# A nanobody against alpha-ketoglutarate decarboxylase

The target is alpha-ketoglutarate decarboxylase from Flavobacteriia, or possibly one domain of it.

Target sequence: MKKLVLFIFLAFSLTTFSQKTDFWDNVQFGGGFTLGFGNNQTTIGISPSAIYNFDNGFALGAGLGYLYSEINDFSTTAYSTSILSLYQTNFNVQFSGELEYYFAKQQIQGSNSFNSNFPALHLGVAYNQGRFAVGIRYDVLYDDDKSVFASPISPVVRFYF

Starting nanobody, numbered sequentially along the chain: ELQLVESGGGLVQAGGSLTVSCAASGFTVSTNYMGWSRQAPGKERELVAAINSGGDTQYADTVKGRFTISRDNAKNTLYLQMNSLKPEDTAMYYCAKIGLDSYGLSIYWGQGTQVTVSG

Structure prediction before any mutation:
Amino acid sequence: MKKLVLFIFLAFSLTTFSQKTDFWDNVQFGGGFTLGFGNNQTTIGISPSAIYNFDNGFALGAGLGYLYSEINDFSTTAYSTSILSLYQTNFNVQFSGELEYYFAKQQIQGSNSFNSNFPALHLGVAYNQGRFAVGIRYDVLYDDDKSVFASPISPVVRFYF
Amino acid sequence: ELQLVESGGGLVQAGGSLTVSCAASGFTVSTNYMGWSRQAPGKERELVAAINSGGDTQYADTVKGRFTISRDNAKNTLYLQMNSLKPEDTAMYYCAKIGLDSYGLSIYWGQGTQVTVSG
Repeated sequence: MKKLVLFIFLAFSLTTFSQKTDFWDNVQFGGGFTLGFGNNQTTIGISPSAIYNFDNGFALGAGLGYLYSEINDFSTTAYSTSILSLYQTNFNVQFSGELEYYFAKQQIQGSNSFNSNFPALHLGVAYNQGRFAVGIRYDVLYDDDKSVFASPISPVVRFYF
Repeated sequence: ELQLVESGGGLVQAGGSLTVSCAASGFTVSTNYMGWSRQAPGKERELVAAINSGGDTQYADTVKGRFTISRDNAKNTLYLQMNSLKPEDTAMYYCAKIGLDSYGLSIYWGQGTQVTVSG
């Protein structure tokens, strides 16, 4: 009885705050997508995220990522967590900073997987029109001895509702 | 610039042993995910062995127990020791540097070294 009453009180308190109206009105959901095809290569990625807009062009948010890529009998699966900041100008240019941490698993088909974990910090610039942003980003933590990425430069596509 | 140069291939009798080497330049072997693949005539290239930055190894089922991948950090060189060779192991053997980019897997290959198993 006491625990049930406490849960009801907590639920009621959450529903009576105007913070749901104020806070969530500034939140946008969305993310990015990656598709890649080549000779015997398939890559699929999805990066859901949520951002909070501060009404001065700045936004701060968090996201999750999933990437699957395969060539022949070799595959990589990567999960990520991210914190991102966006700055939207009034001339259709969007700047971004993304701090990411990857959890990657790589394997030859039928064998045990290797785990590989690494950070990245992407700075980017994109053209924004409507709910879409398309551009490029550069990993400033890129080290070709330690990064599993082949290049510090990558395309970015974002969509927010 | 990044280079992978394989050597040590040749003709060997069935049941014999051979070691192939891959000298790397432009990056450090010990901090990278490295592998050996092979391609027989008329077949697709297959990855047969891999070693990660921590030294853990993987092998394809077709070579497990017969092949051993290793590296020499002082020479920046990757090795594949091949024992109990079979005619089916005849192929061009390629050293590989394996990475992940924004578009997915990225594999850089050497030019390869021919291994021929007779018998």

All structures and binding outcomes here are computed predictions, with no experiment behind them.

## The binder's CDR loops

Q: Is it true that I107Y would leave predicted binding unaffected?

A: Yes, essentially unaffected. This CDR3 mutation trades a branched aliphatic side chain for an aromatic one. Neither the variant nor the starting design can be placed reliably on the target, so there are no contacts to compare. The starting design remains the incumbent, the best design so far.

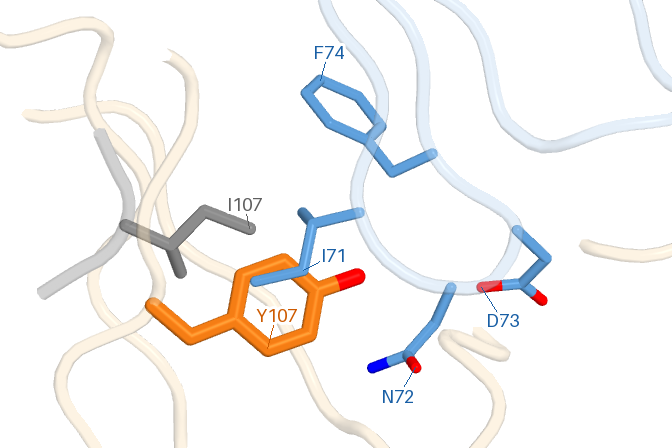
I107Y beside target Ile71, Asn72, Asp73 and Phe74, with the old side chain in gray, the new one in orange and target residues in blue. The close-ups each come from a single predicted structure, whose polar contacts are dashed; only those that persist from model to model count as bonds in the text.

Q: Is the Q58A+S102P variant expected to keep, gain or lose binding?

A: It is likely to lose binding. CDR2 gives up an amide capable of hydrogen bonding, and CDR3 takes on a rigid proline. With no dependable pose before or after, contacts cannot explain the drop.

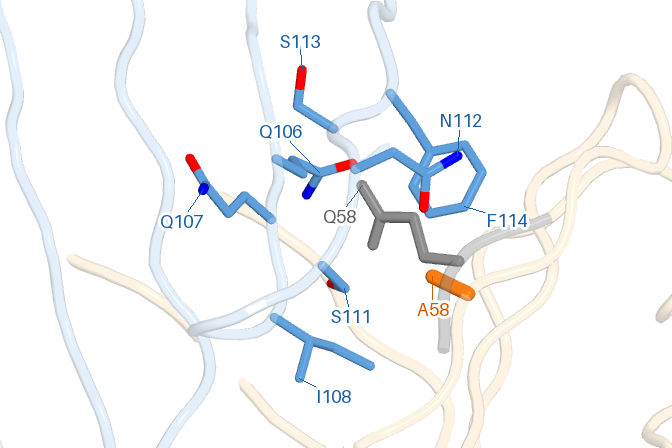
Q58A with target Gln106, Ile108, Asn112 and Phe114.

Q: Relative to the incumbent, would L105Q be expected to raise or lower binding?

A: Neither; binding would likely stay about the same. A hydrophobic CDR3 side chain turns polar, and the nanobody's position on the target remains uncertain.

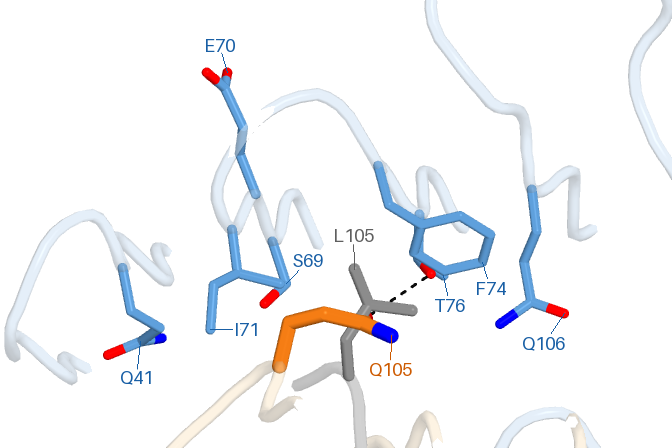
L105Q with target Gln41, Ser69, Ile71, Phe74 and Thr76.

Q: Does predicted binding survive T31I intact?

A: Yes, at much the same level. Isoleucine keeps threonine's branching at this CDR1 position but drops its hydroxyl. Still no clear binding mode emerges.

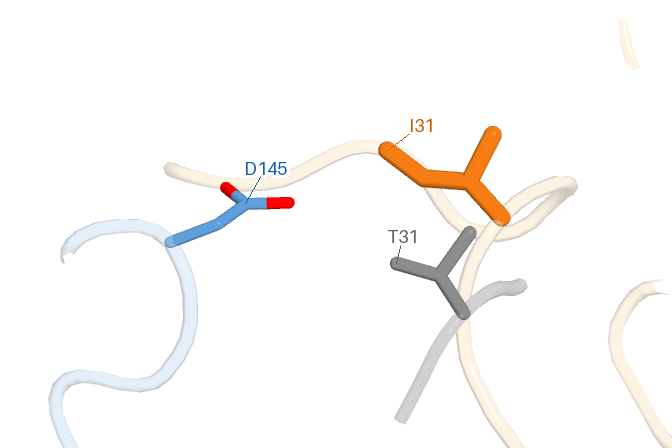
T31I with target Asp145.

Q: Does I51Y+L100N damage the modelled interface?

A: No, binding likely holds about level. CDR2 gains an aromatic ring and CDR3 swaps a leucine for an amide, but the placement stays unresolved. The starting design is still the incumbent.

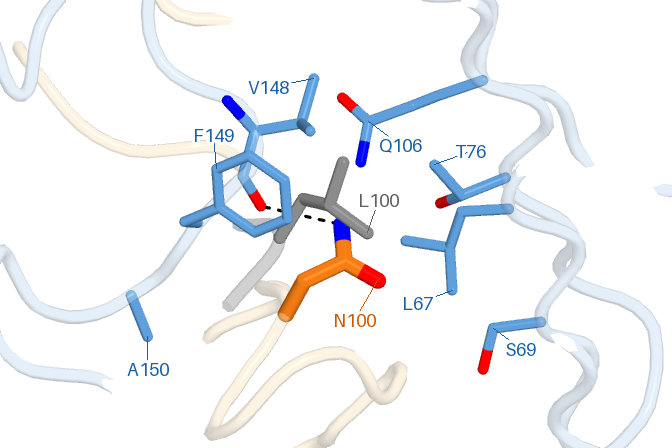
L100N with target Leu67, Thr76, Val148, Phe149 and Ala150.

Q: Is it true that G54K+D56E would leave predicted binding unaffected?

A: No, predicted binding would rise, and both CDR2 mutations are carried forward. The nanobody now takes up a defined pose, with its Glu56 resting against target Phe114 and its Lys54 grazing target Asn115. Glutamate's extra methylene may help it reach the ring, and replacing glycine may steady the loop. Since they arrive together, neither mutation can claim the gain alone.

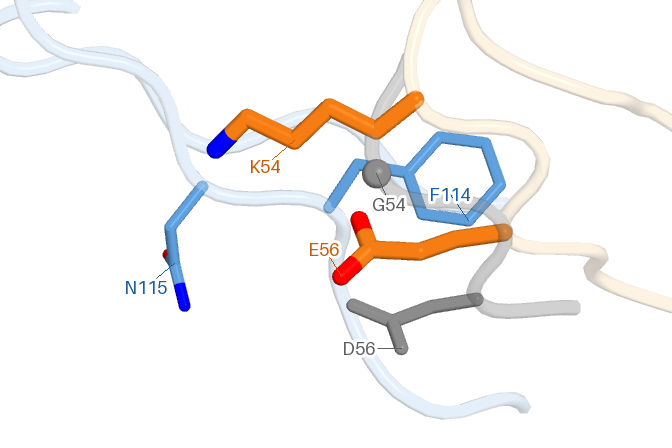
G54K+D56E with target Phe114 and Asn115.

Q: Should we expect T31N to keep, gain or lose binding?

A: It is likely to keep it, and the incumbent stays. Binder Thr31 lies against target Asp145, whereas Asn31 finds no lasting partner. Binder Ser53 also loses its hydrogen bond to the Asp145 backbone, and binder Leu100 loses its packing on target Val148 and its backbone bond to Ala150. Binder Gln58 gains packing on target Asn112, but the contacts do not really explain why the losses cost so little.

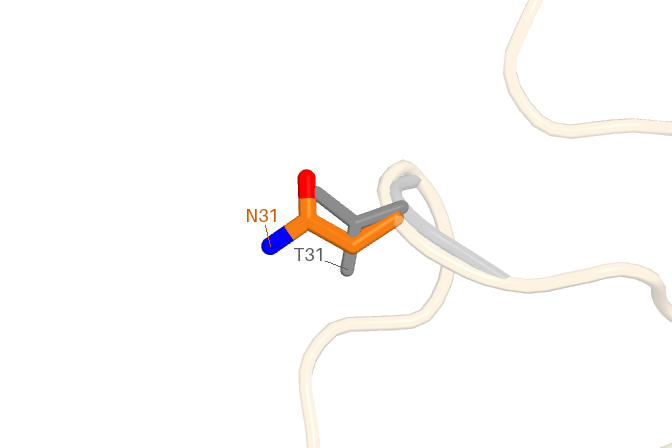
T31N, with the old binder laid onto the new pose and no target residue near enough to draw.

## Where CDR2 and CDR3 meet the target's strands

Q: Compared with the incumbent, would Q58H+I98Y+L105T raise or lower predicted binding?

A: Lower it, most likely, and by a lot. In the incumbent, Gln58 hydrogen bonds to the target backbone at Gln106, Ile108 and Asn112, and Ile98 leans on target Phe74. Binder Leu105 nestles among target Ser69, Glu70, Ile71, Phe74, Ser75 and Thr76.

The variant has no reliable pose. Histidine may miss the amide's bonding geometry, tyrosine may crowd Phe74, and threonine may leave leucine's space underfilled, but their effects cannot be separated.

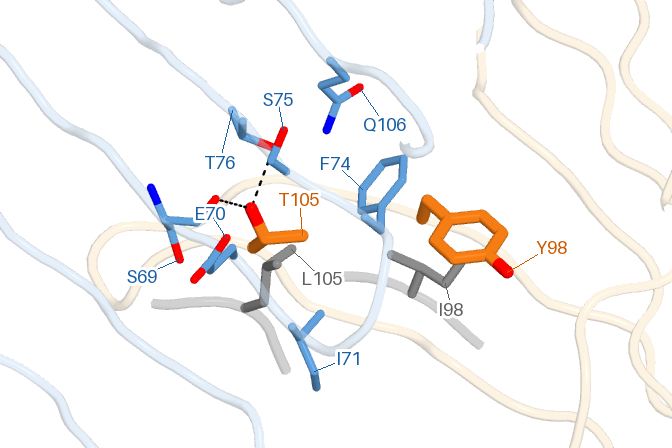
I98Y+L105T with target Ser69, Ile71, Phe74, Thr76 and Gln106.

Q: Does modelled binding come through V29I+S102P intact?

A: Yes, intact, though neither mutation is adopted. Binder position 29 in CDR1 makes no consistent target contact as valine or isoleucine. In CDR3, Pro102 sits against target Ser154 and Pro155 just as Ser102 does, suggesting that this contact needs no hydroxyl. Binder Gln58 also picks up packing on target Asn112.

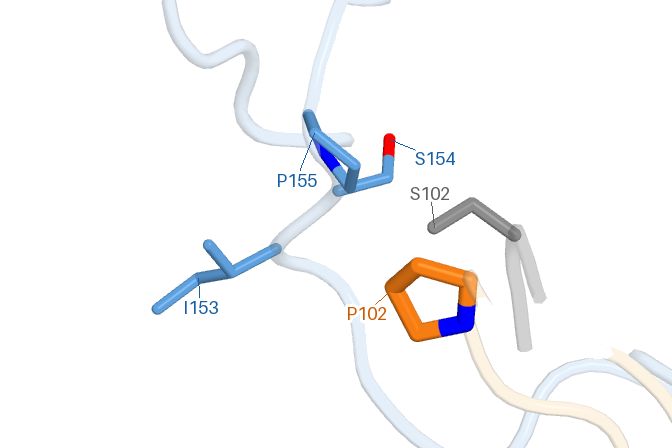
S102P with target Ile153, Ser154 and Pro155.

Q: Can you tell me whether L100E+S106A+I107T damages the interface?

A: Yes, predicted binding suffers badly, and the pose becomes uncertain. The incumbent's Leu100 fits against target Leu67, Thr76, Val148 and Phe149, and pairs backbone to backbone with Val148 and Ala150. Its Ile107 touches target Ile71, while its Ser106 only brushes target Ala150. Putting a charged glutamate in that largely hydrophobic patch is a plausible culprit, although the smaller, more polar Thr107 could contribute too.

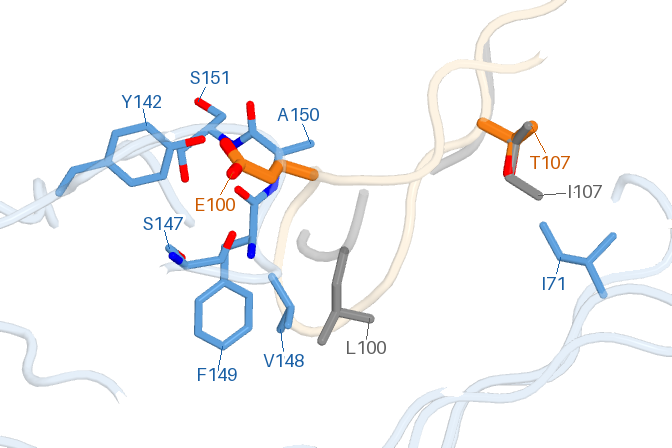
L100E+I107T in an overlay with target Ile71, Val148, Phe149 and Ala150.

Q: Is it true that Q58W+L105F would leave predicted binding unchanged?

A: No, it would be expected to drop. Binder Gln58 and Leu105 both give way to aromatic rings, and the variant no longer docks convincingly. Tryptophan cannot reproduce the amide's hydrogen bonding, and phenylalanine may be the wrong shape for the site beside target Ile71 and Phe74. Either could account for the loss.

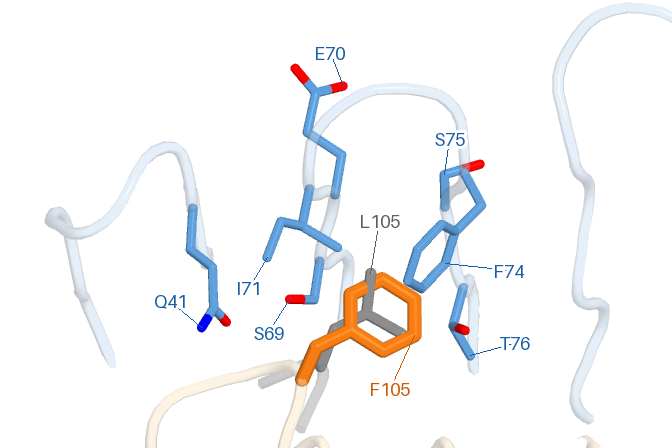
L105F with target Gln41, Ser69, Ile71, Phe74 and Thr76.

Q: Is A50D+N52S+Y59V expected to keep, gain or lose binding?

A: It is likely to lose a great deal. In the incumbent's CDR2, Asn52 lies against target Phe114, Ala50 lightly touches target Ile108 and Phe114, and Tyr59 skims target Ile108 and Ser111. The variant cannot be placed with confidence. Its Asp50 may bring a charge too close to those hydrophobic side chains, and its shorter Ser52 may fall away from the ring.

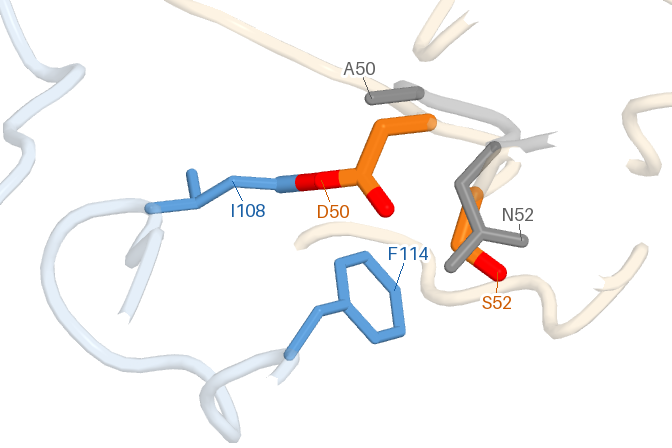
A50D+N52S with target Ile108 and Phe114.

Q: Relative to the present incumbent, would Q58A+S102P be expected to raise or lower binding?

A: Lower it, most likely, as on the starting design. The defined pose disappears. Alanine can neither hydrogen bond to the target backbone through its side chain nor match binder Gln58's reach to target Gln107 and Phe114. Because S102P is tolerated alongside V29I, Q58A is the likelier cause.

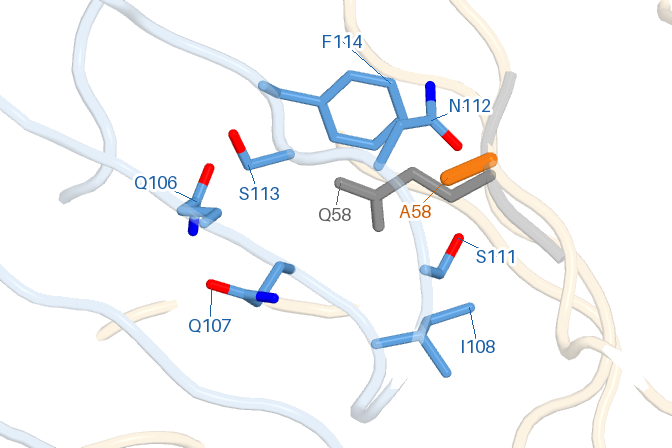
Q58A with target Gln106, Gln107, Ile108, Asn112 and Phe114.

## Binder position 33 and the rest of CDR3

Q: Does predicted binding survive Y33F+I98T+Y103H intact?

A: No, it is predicted to weaken sharply, with no settled pose. The incumbent's Tyr33, in CDR1, contacts target Phe74, Gln106 and Phe114, and its Ile98 also meets Phe74. Its Tyr103 rests on target Pro155 and makes backbone hydrogen bonds with target Gln41 and Thr43. Thinner hydrophobic cover for Phe74 from Thr98 is one possible reason, but the lost hydroxyl at 33 and the smaller ring at 103 cannot be excluded.

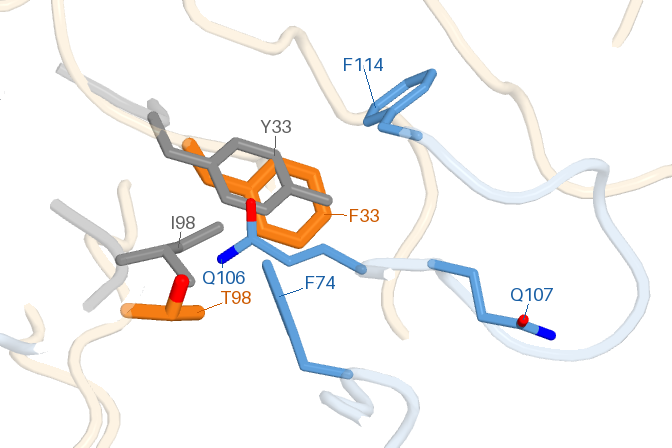
Y33F+I98T with target Phe74, Gln106, Gln107 and Phe114.

Q: Does Y103N damage the modelled interface?

A: No, it likely benefits binding greatly, and this variant becomes the incumbent. Binder Asn103 gives up tyrosine's contacts with target Gln41, Thr43 and Pro155 for a hydrogen bond to target Ser154.

The pose shifts as well. Binder Lys97 now hydrogen bonds to the target backbone at Asp145 and Ser147 and lies along Val148. Meanwhile binder Thr31 stops packing on target Asp145, binder Ser53 loses its bond there, and binder Gln58 leaves target Gln107. A compact amide may let CDR3 seat more favorably, so the gain could owe as much to the shift as to the new bond.

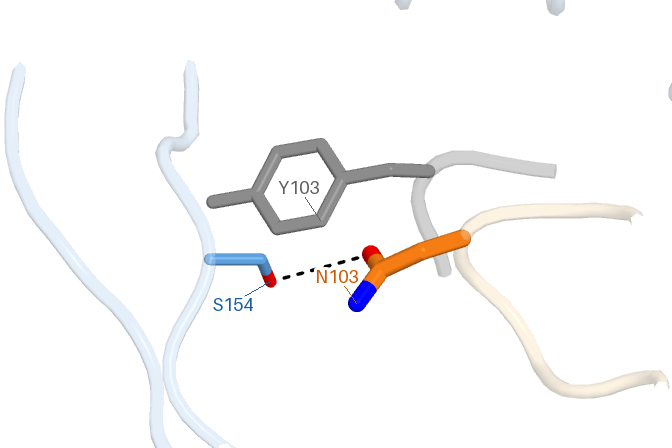
Y103N with target Ser154, the old binder laid onto the new pose.

Q: Is it true that K97R+N103T+Y108R would leave predicted binding unaffected?

A: No, predicted binding would drop. Binder Arg97 keeps none of lysine's hold on target Asp145, Ser147 and Val148, and binder Arg108 loses tyrosine's packing on Val148. Binder Thr103 merely grazes target Thr43 in place of the bond to Ser154. Keeping a positive charge at 97 is evidently not enough to preserve those contacts here, though any of the three mutations could be responsible.

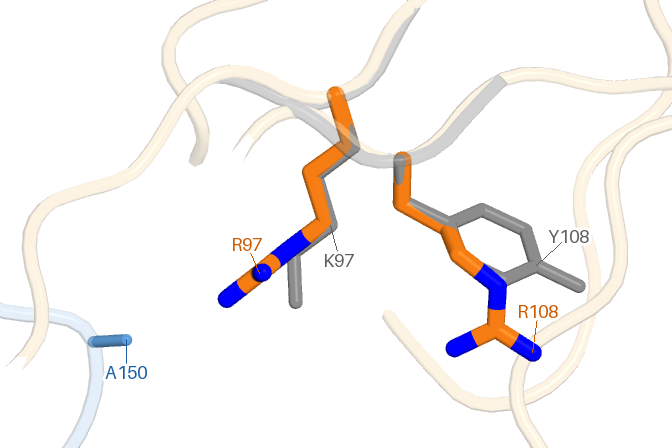
K97R+Y108R with target Ala150, the old binder laid onto the new pose.

Q: Is the I107F variant expected to keep, gain or lose binding?

A: It is likely to lose binding, so the incumbent stays. Binder Ile107 touches target Ile71, and Phe107 reaches both Ile71 and Phe74. Binder Gln58 even gains contacts with target Gln107 and Ile108. However, binder Lys97 loses its bond to the target's Ser147 backbone and its packing on Val148. The larger ring may add local contact at the expense of the fit elsewhere in CDR3.

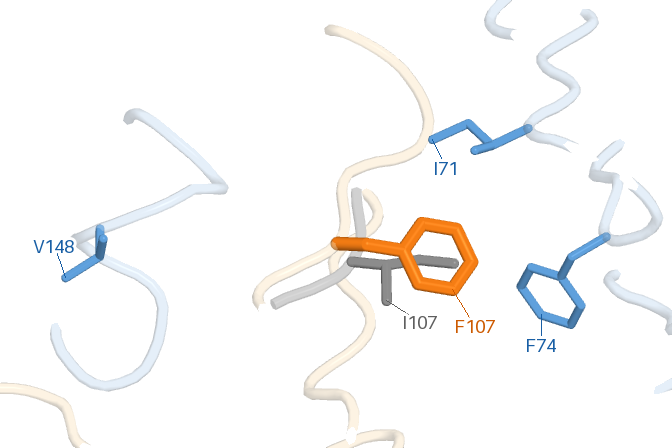
I107F with target Ile71, Phe74 and Val148.

Q: Relative to the incumbent, would Y33L+D101T+S106L be expected to raise or lower binding?

A: Raise it, most likely, and all three mutations are kept. Binder Leu33 retains tyrosine's packing on target Phe74 and Phe114 but lets go of Gln106. Binder Thr101 skims target Leu67 and Phe149, which Asp101 also brushes along with Phe118, Tyr142 and Ser147. Binder Leu106 has no stable partner, whereas Ser106 lies against target Val148 and Phe149.

The pose shifts again, and binder Lys97 loses its contacts with target Asp145, Ser147 and Val148. Binder Thr31 and Ser53 return to Asp145, and binder Ala50 settles onto target Phe114. Leucine may fit the two rings better, or removing a charge near hydrophobic residues may help; no variant separates these ideas.

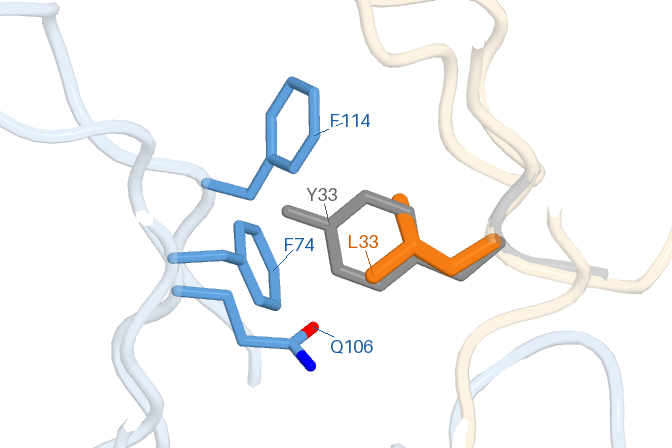
Y33L with target Phe74, Gln106 and Phe114, the old binder laid onto the new pose.

## The whole interface

The best design carries Y33L+G54K+D56E+D101T+Y103N+S106L. It is predicted to bind far better than the starting nanobody, with a confidently modelled interface.

Final sequence: ELQLVESGGGLVQAGGSLTVSCAASGFTVSTNLMGWSRQAPGKERELVAAINSKGETQYADTVKGRFTISRDNAKNTLYLQMNSLKPEDTAMYYCAKIGLTSNGLLIYWGQGTQVTVSG

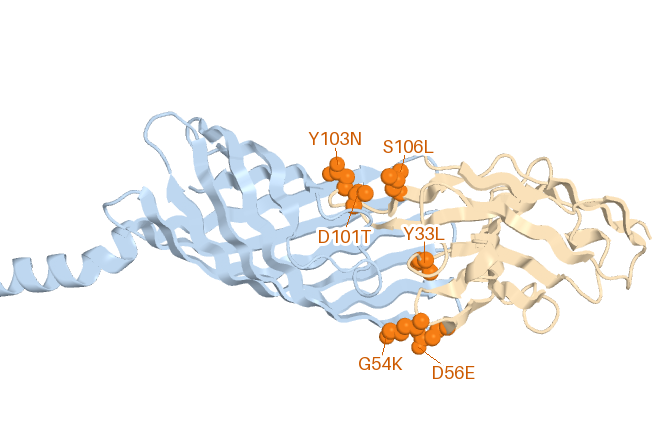
The final complex, with the target in pale blue, the binder in pale orange and side chains that differ from the start as orange spheres.

The predictions favor a binder that covers target Phe74 and Phe114 with modestly sized side chains. Binder Leu33 bridges the two rings. Ile98, Leu105 and framework Leu47 complete the binder's cover of Phe74, while its Ala50, Asn52, Glu56 and Gln58 gather around Phe114. Aliphatic residues also seem to suit binder position 100, against target Leu67, Val148 and Phe149, and positions 105 and 107, against target Ile71.

The favored polar side chains mostly address the target's backbone. Glutamine at binder position 58 is the best supported, bonding to target Gln106, Ile108 and Asn112. Binder Ser53 and Lys54 do likewise at target Asp145 and Asn115, respectively. Asparagine at binder position 103 gives the only predicted gain traceable to a single mutation, although its bond to target Ser154 is not among the final design's main contacts.

The predictions argue against phenylalanine at binder position 107. On the less direct evidence of combined mutations, they also disfavor replacing Gln58, Ile98 or Leu105, or putting an acidic residue at 50 or 100. Mutations at 100, 105 and 107 look harmless on the starting design, but tolerance in a binder with no defined pose probably says little about what a formed interface needs.